Nanobody variants against a small-conductance mechanosensitive channel

The surface covered by the binder joins one face of a helix to the loop beyond it, with a single strand residue at the edge. It is rich in glutamate, interrupted by a few arginines and a lysine, and between the charges lie small or greasy patches formed by alanine, valine, methionine and proline. It belongs to a small-conductance mechanosensitive channel from Alphaproteobacteria, a membrane protein of a family that opens when the membrane is stretched. The binder was a nanobody, a single antibody domain that grips its target mainly through three loops, CDR1 to CDR3. All structures were modelled, and each verdict on binding is a prediction drawn from how the modelled interface scored, not a measurement.

Target sequence: MIIPNGQAWGDVITNYSANPTRRVDFAFSIDYGDDIDKAMEVIRETLMADERVRPEPEIFMAVTAHGESSVDLTARVWVETGDYWAVYFAGLKNVKEAFDKNGISIPYPHRVNIAKKG
Starting nanobody sequence: QVQLQESGGGLEQAGDSLRLSCAASGLSSGFGGMGWFRQAPGKEREFVAYIMSYLGKTYYTNSVKGRFTISRDNAKNTVYLQMNSLKPEDTAVYYCARLLYFSYRGGEGAPDYWGQGTQVTVSS

This is the structural model for those sequences.
């Protein structure tokens, strides 16, 4: 019930606050009819255009799941810790805008039909 | 079997213009971001310009900003470097490269394929 003083609390607090860099995790979903390779490249280009994103560690990207009507993608980038939220919100906005411009998920709701298979 | 082939190099006078081309072949899923590098005699190869595949955002080393323009034609798998207001210090072998990624944080990239190079010589 009582945690030993100093060891548990000090280690947790110190380790978190001393880290100069932090990973930003992004999750995006695209339609099954979208080009996965194109979407992943658009995400990569968009995130790496942000000068706050560090070149190392290298950006990580993967297909992480298949939903009923979507393909889920993840991207992970590293930033200075103080830039975490700014990069996160800019990345969300900028990737959505880039998807719209490149024909991956458009900005307005529209009918998605089965004939998109081809 | 990615192959990058530069062309359009030659001898020019200072103040003239020249356009380089880089034809890409062997890319199984299209081509990625592309860049130009150059190597002057006795110097290390240096970054010149970069262009994205889809967003079209460009990046230039400071010494060529305002004089050089990188562009691409995805339908032809070709990247161009328009070099205006040439200076003798632009003399170099120019290399096309495909980059795995490019960071706008300092103009850093990871080239994974290189062309053979094309000579550009600018006389004063």
């Amino acid at each position: 019930m009582i945690i030993p003083n100093g060891q548990a609390w000090g280690d947790v607090i110190t380790n978190y606050s001393a880290n100069p860099t932090r990973r930003v995790d992004f999750a995006f979903s695209i339609d099954y009819g979208d080009d996965i390779d194109k979407a992943m490249e658009v995400i990569r280009e968009t995130l790496m255009a942000d000068e706050r994103v560090r070149p190392e560690p290298e950006i990580f990207m993967a297909v992480t799941a298949h939903g009923e009507s979507s393909v889920d993608l993840t991207a992970r980038v590293w930033v200075e810790t103080g830039d975490y939220w700014a990069v996160y919100f800019a990345g969300l906005k900028n990737v959505k805008e880039a998807f719209d411009k490149n024909g991956i998920s458009i900005p307005y709701p529209h009918r998605v039909n089965i004939a998109k298979k081809g | 079997q990615v192959q990058l082939q530069e062309s359009g190099g030659g001898l020019e006078q200072a103040g003239d213009s020249l356009r380089l081309s880089c034809a890409a072949s062997g890319l199984s899923s299209g081509f990625g971001g592309m860049g130009w590098f150059r190597q002057a005699p006795g110097k290390e190869r240096e970054f010149v310009a970069y262009i994205m595949s889809y967003l079209g955002k460009t990046y230039y080393t400071n010494s060529v900003k305002g004089r050089f323009t990188i562009s691409r034609d995805n339908a032809k798998n070709t990247v161009y470097l328009q070099m205006n207001s040439l200076k003798p210090e632009d003399t170099a072998v120019y290399y096309c490269a495909r980059l795995l990624y490019f960071s706008y944080r300092g103009g850093e990239g990871a080239p994974d394929y290189w062309g053979q190079g094309t000579q550009v010589t600018v006389s004063s």

Residues are numbered straight along each chain as shown, not by an antibody scheme. In the starting model, CDR2 lay along the target helix. Binder Met52 touched target Glu45 and Ala49, Tyr54 covered Lys38, Glu41, Val42 and Glu45, and Leu55 sat against Glu45 and Thr46. CDR3 reached the loop, where binder Arg105 formed a salt bridge with target Glu80 and Tyr101 rested on Glu58.

The first variant carried three changes: Phe31 to Arg in CDR1, and Ser103 to Tyr and Ala110 to Arg in CDR3. Phe31 and Ala110 had made no lasting contact with the target, while Ser103 touched Pro55. Computed binding went up, and all three changes were carried forward. Tyr103 now covered target Met48, Arg54 and Pro55, and its side chain hydrogen-bonded to the backbone of Pro55. Arg110 formed a salt bridge with Glu58, whereas Arg31 only grazed Glu41. Some contacts of Lys57 and Arg105 were lost. The likely reason is the added aromatic surface and opposite charge, but the three changes were not separated.

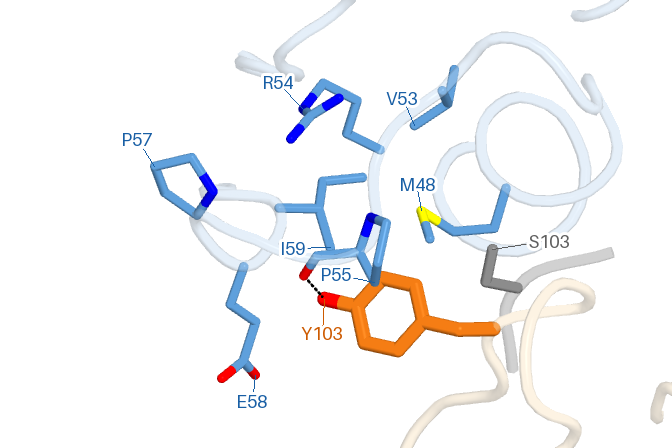
Close-up of Ser103 to Tyr, with the old side chain in gray, the new one in orange and target residues including Met48, Arg54, Pro55 and Glu58 in blue. These views use one predicted model apiece and draw its polar contacts as dashes; a bond that most other predictions lack is treated as absent in the text.

The next variant changed Met52 to Ser, Tyr103 to Lys and Tyr104 to Ala. In the best design so far, Met52 lay against target Glu45 and Ala49, Tyr103 covered Met48, Arg54 and Pro55, and Tyr104 rested on Glu51. Computed binding went down, so none of the three was kept. Ser52 touched only Glu45, Lys103 kept Met48 and Pro55 but lost Arg54, and Ala104 had just a faint contact with Glu51. Arg105 regained contact with Glu51. Three smaller or thinner side chains probably covered less of the target, though the fall cannot be assigned to any one of them.

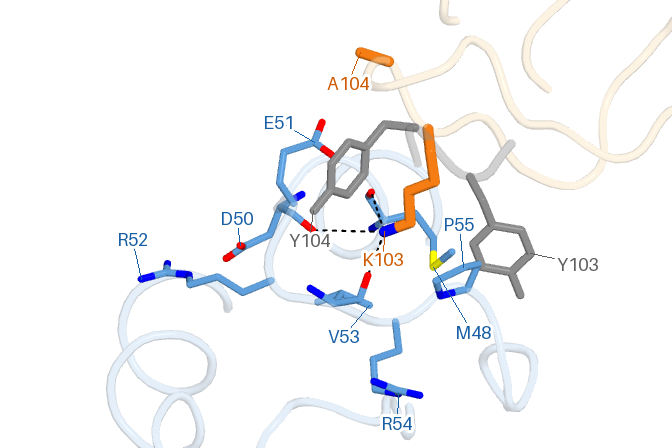
Close-up of Tyr103 to Lys and Tyr104 to Ala, with target residues including Met48, Glu51, Arg54 and Pro55.

A single change followed in CDR2, Leu55 to Met. Leu55 sat against target Glu45 and Thr46, and its backbone hydrogen-bonded to Glu45. The result was a large drop in computed binding, and leucine stayed. Met55 made the same contacts as leucine had. The one recorded loss was elsewhere, in the hydrogen bond from Tyr103 to the backbone of Pro55. These contacts do not account for so large a fall; methionine's more flexible chain may fit this spot less well.

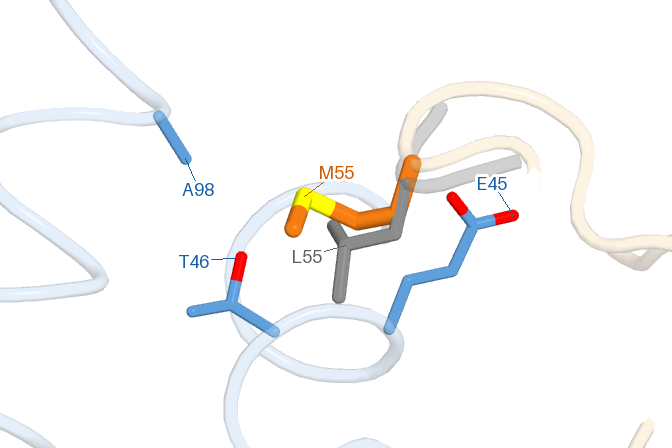
Close-up of Leu55 to Met, with the old binder laid onto the new pose and target residues Glu45, Thr46 and Ala98 drawn.

In CDR1, Gly33 was then changed to Arg. The glycine had no side chain to offer and only brushed target Glu41. Computed binding went down by a wide margin, and glycine was retained. The model could not place the variant reliably on the target, so there are no new contacts to read. A likely reason is size, since a long, charged side chain had to be housed where there had been none.

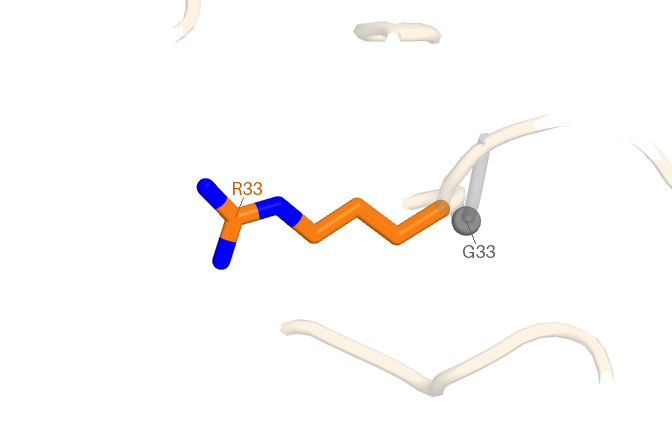
Close-up of Gly33 to Arg, with the variant laid onto the earlier design's pose and no target residue near enough to be drawn.

Position 55 was changed again, this time from Leu to Thr. The leucine still rested on target Glu45 and Thr46 in the best design so far. Computed binding again went down sharply, and the change was dropped. No dependable placement came out of the model. Threonine is smaller and more polar than leucine, so it probably gave up greasy contact here.

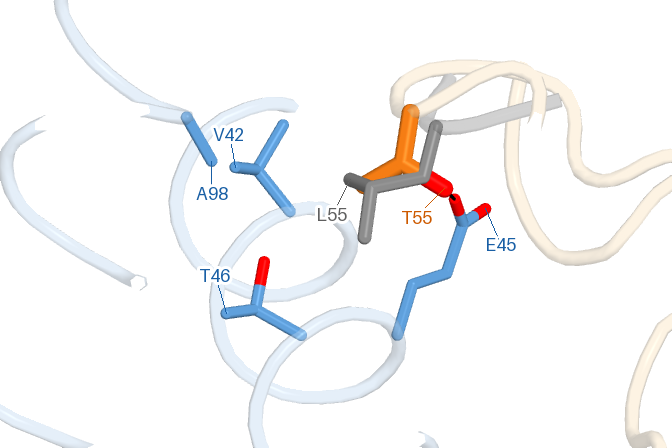
Close-up of Leu55 to Thr, with target residues Val42, Glu45, Thr46 and Ala98.

Two positions earlier in the same loop, Ser53 was changed to Asn. The serine met the target through its backbone, which hydrogen-bonded to Glu45. With asparagine in place, computed binding went up, and Asn53 joined the best design so far. The backbone hydrogen bond to Glu45 was unchanged, and no new contact appeared, so the contacts do not explain the gain.

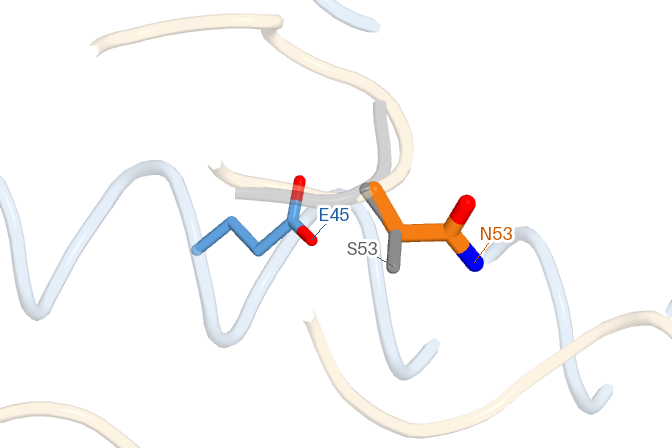
Close-up of Ser53 to Asn, with target residue Glu45.

Tyr54 was the next residue changed, to Phe. Its ring lay over target Lys38, Glu41 and Val42, while its backbone hydrogen-bonded to Glu45. Computed binding went down, and tyrosine was kept. Phenylalanine held every one of those contacts. The two side chains differ only by tyrosine's hydroxyl group, which may be useful beside so many charged residues, although no hydrogen bond from it was seen in the model.

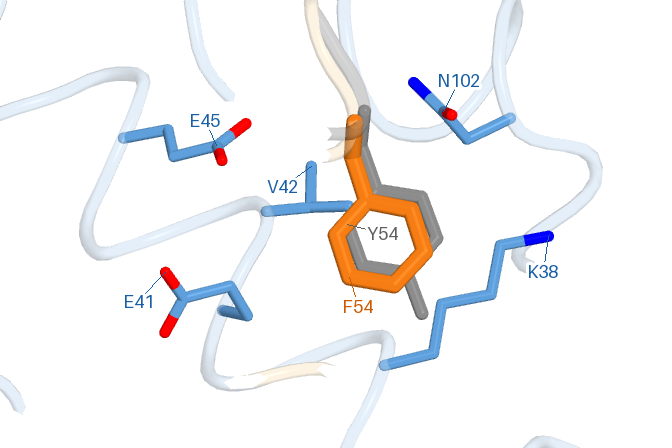
Close-up of Tyr54 to Phe, with target residues Lys38, Glu41, Val42, Glu45 and Asn102.

Tyr54 to Phe then returned in company with Leu55 to Met and Phe102 to Tyr. Leu55 now touched target Val42 as well as Glu45 and Thr46, and Phe102 made only a slight contact with Met48. Computed binding fell heavily, and the best design so far stood. The binder settled in a shifted position. Phe54 kept its contacts and touched Glu45 too, but Met55 was left with Glu45 alone, and Tyr102 had no lasting contact. Gly32 lost its backbone hydrogen bond to Glu41, Tyr101 its contact with Glu58, and Tyr104 its contact with Glu51. The first two changes had each lowered the prediction alone, so the effect of Phe102 to Tyr remains unknown.

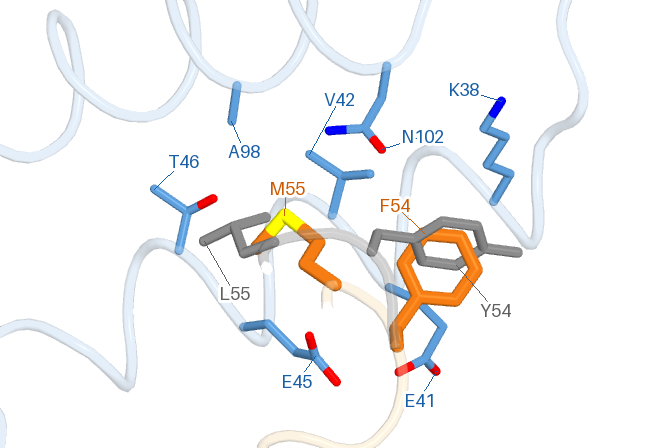
Close-up of Tyr54 to Phe and Leu55 to Met, with target residues including Lys38, Glu41, Val42, Glu45 and Thr46.

Back in CDR1, Gly30 was changed to Leu. Like its neighbor at 33, this glycine came only marginally near target Glu41. Computed binding went down, and the glycine stayed. Leu30 found no lasting contact with the target, so its greasy side chain probably brought bulk without any compensating contact.

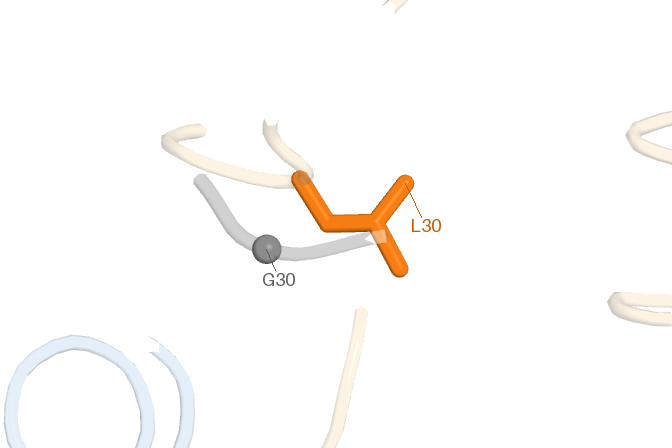
Close-up of Gly30 to Leu, with no target residue near enough to be drawn.

Tyr54 was then changed to Glu, replacing the ring over target Lys38, Glu41 and Val42 with a negative charge. Computed binding dropped steeply, and tyrosine remained. The model gave no trustworthy placement. Repulsion is the likely reason: Glu41 and Glu45, both close to this position, carry the same charge as the new side chain.

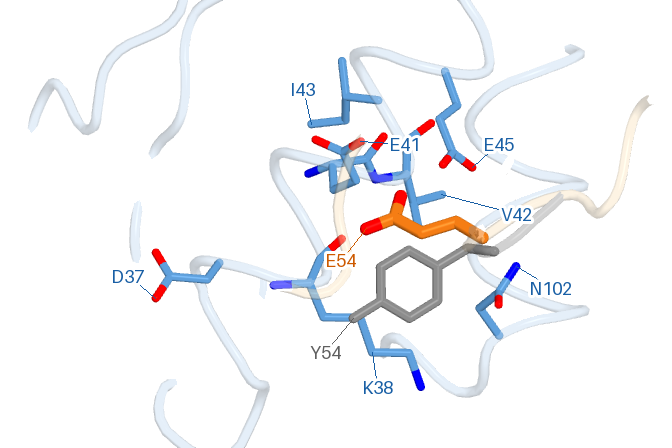
Close-up of Tyr54 to Glu, with the variant laid onto the earlier design's pose and target residues including Lys38, Glu41, Val42 and Glu45.

Another triple variant combined Gly32 to Asn, Tyr54 to Lys and Tyr103 to Gly. In the best design so far, the backbone of Gly32 hydrogen-bonded to target Glu41, Tyr54 covered the helix as before, and Tyr103 rested on Pro55. Down went computed binding, again by a large step, and nothing was carried forward. Once more the binder could not be placed with confidence. Losing two aromatic rings at once is a plausible cause, but the three effects cannot be told apart.

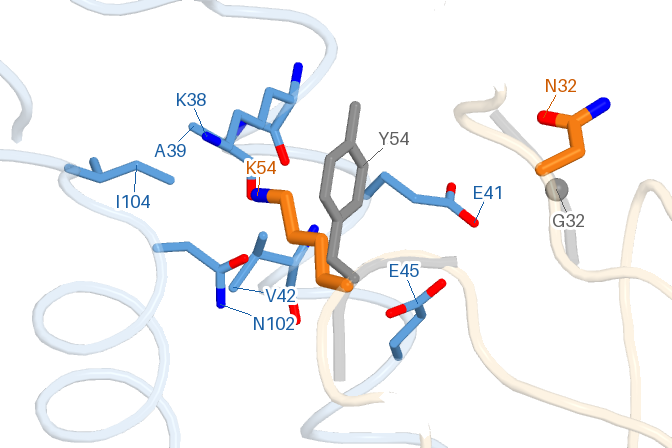
Close-up of Tyr54 to Lys and Gly32 to Asn, with the variant laid onto the earlier design's pose and target residues including Lys38, Glu41, Val42 and Glu45.

The following variant joined Tyr54 to Phe with Leu55 to Phe and Arg105 to Leu. Leu55 still nestled against target Val42, Glu45 and Thr46, and Arg105 at this stage made only a light contact with Glu51. Computed binding was far lower, and the earlier residues were retained. No reliable pose emerged. Tyr54 to Phe alone had cost less, so one or both of the other changes probably added to the fall.

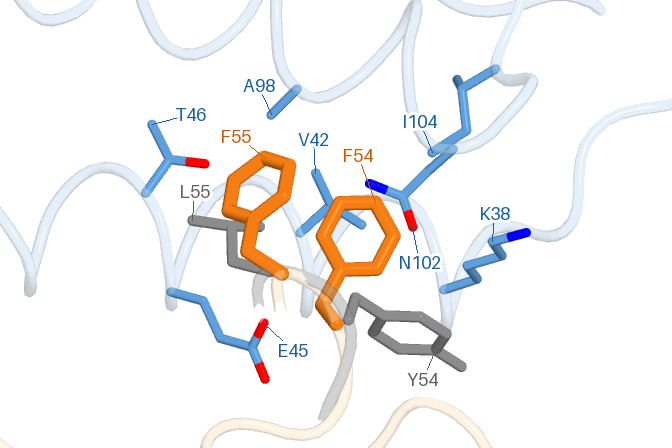
Close-up of Tyr54 to Phe and Leu55 to Phe, with the variant laid onto the earlier design's pose and target residues including Lys38, Val42, Glu45 and Thr46.

Tyr104 was next changed to Ala on its own. The tyrosine lay against target Glu51, and its side chain hydrogen-bonded to that residue's backbone. Computed binding went up by a large margin, and Ala104 was carried forward. The alanine touched Ala49, and its backbone hydrogen-bonded to the backbone of Met48. Around it, Lys57 gained contact with Ala49, Tyr101 with Ile59 and Tyr103 with Val53. The smaller side chain probably let the loop sit closer to the target. The same change had been part of an earlier variant that fell, which suggests that its partners there were to blame.

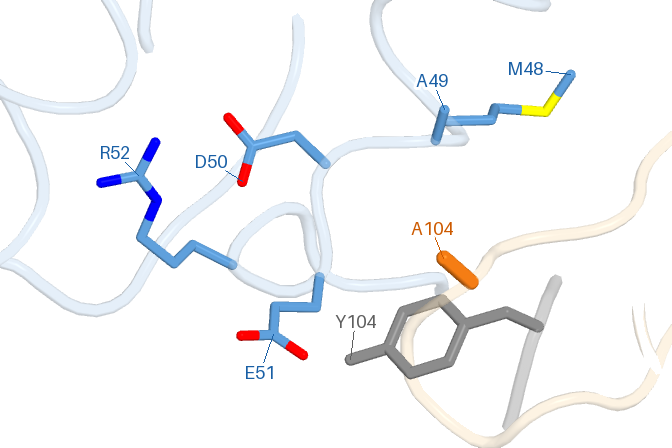
Close-up of Tyr104 to Ala, with target residues Met48, Ala49, Asp50, Glu51 and Arg52.

Those partners, Met52 to Ser and Tyr103 to Lys, came back together with Arg31 to Asn. By now Arg31 formed a salt bridge with target Glu41, although it also lay against the like-charged Arg44. Met52 touched Glu45 and Ala49. Tyr103 covered Met48, Val53, Arg54 and Pro55, with a side-chain hydrogen bond to the backbone of Ile59. Computed binding went down greatly, and all three changes were rejected. Lys103 did gain salt bridges with Glu56 and Glu58, and Ser52 a hydrogen bond to Glu45. Against that, Asn31 was left with a faint contact to Glu41, Gly32 lost its hydrogen bond there, and Tyr101 lost Glu58 and Ile59. The new polar contacts apparently did not repay the lost ones, but the shares are unknown.

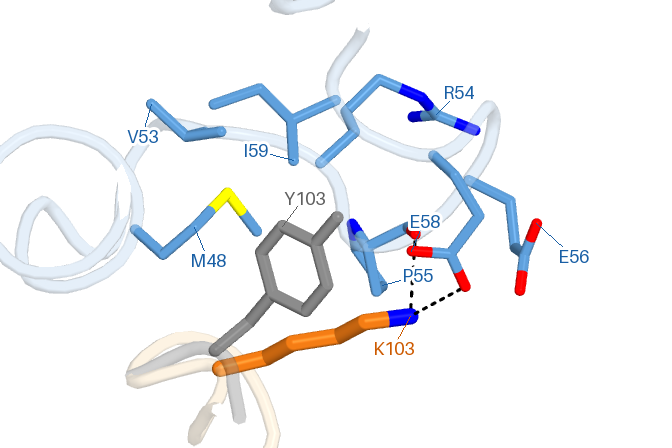
Close-up of Tyr103 to Lys, with target residues including Met48, Arg54, Pro55, Glu56 and Glu58.

A further variant changed Tyr103 to Trp, Arg105 to Trp and Arg110 to Gly. Tyr103 held the contacts just described. Arg105 lay along target Glu51, Arg54 and Pro55 and formed a salt bridge with Glu80, and Arg110 paired with Glu58. Computed binding collapsed, and the best design so far was unchanged. The model offered no firm placement. Removing two positive charges that faced glutamates is the likeliest reason, while the effect of tryptophan at 103 stays open.

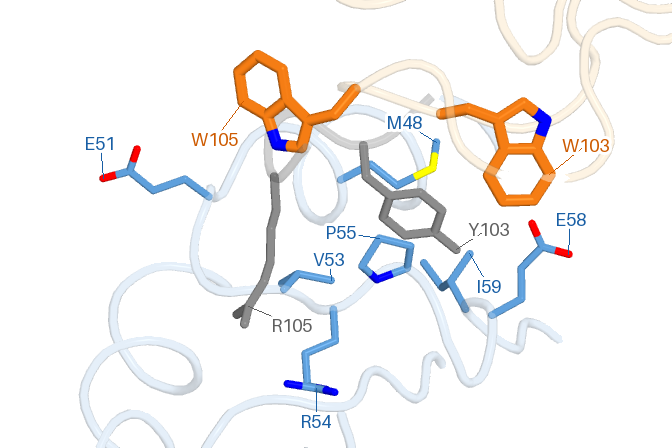
Close-up of Tyr103 to Trp and Arg105 to Trp, with the variant laid onto the earlier design's pose and target residues including Met48, Glu51, Arg54, Pro55 and Glu58.

The overall best was therefore the design with Arg31, Asn53, Tyr103, Ala104 and Arg110, whose computed binding was far above that of the starting nanobody.

Final nanobody sequence: QVQLQESGGGLEQAGDSLRLSCAASGLSSGRGGMGWFRQAPGKEREFVAYIMNYLGKTYYTNSVKGRFTISRDNAKNTVYLQMNSLKPEDTAVYYCARLLYFYARGGEGRPDYWGQGTQVTVSS

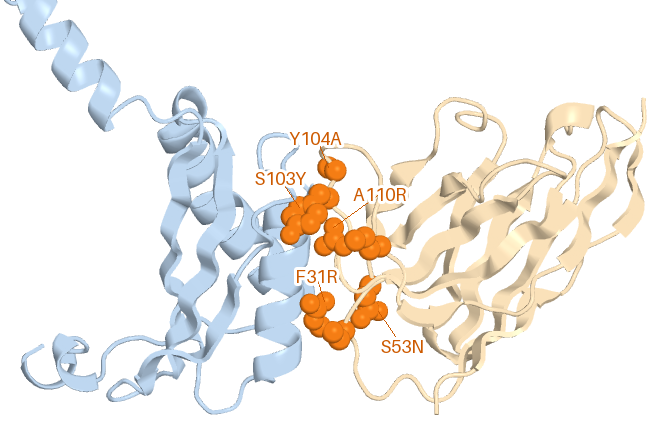
The whole final complex, with the target in pale blue, the binder in pale orange and the side chains that differ from the start as orange spheres.

Taken together, the predictions favor a binder that lays a snug, partly greasy CDR2 along the helix and sends positive charge toward the glutamates around it. Leucine at 55 is the firmest requirement, since methionine and threonine each brought a large predicted loss alone. Position 54 wants tyrosine: phenylalanine was worse and glutamate much worse, so a negative charge beside Glu41 and Glu45 is best avoided. Asparagine is preferred to serine at 53, for reasons the contacts do not show. In CDR3, position 104 favors a small alanine, while 103 appears to suit tyrosine, which spans Met48 to Pro55; its replacements were tested only in combinations. The same doubt covers methionine at 52 and the arginines at 31, 105 and 110, although the arginines' pairing with Glu41, Glu80 and Glu58 makes chemical sense. Glycines 30 and 33 are best left without side chains, as leucine at the first and arginine at the second both lowered the prediction.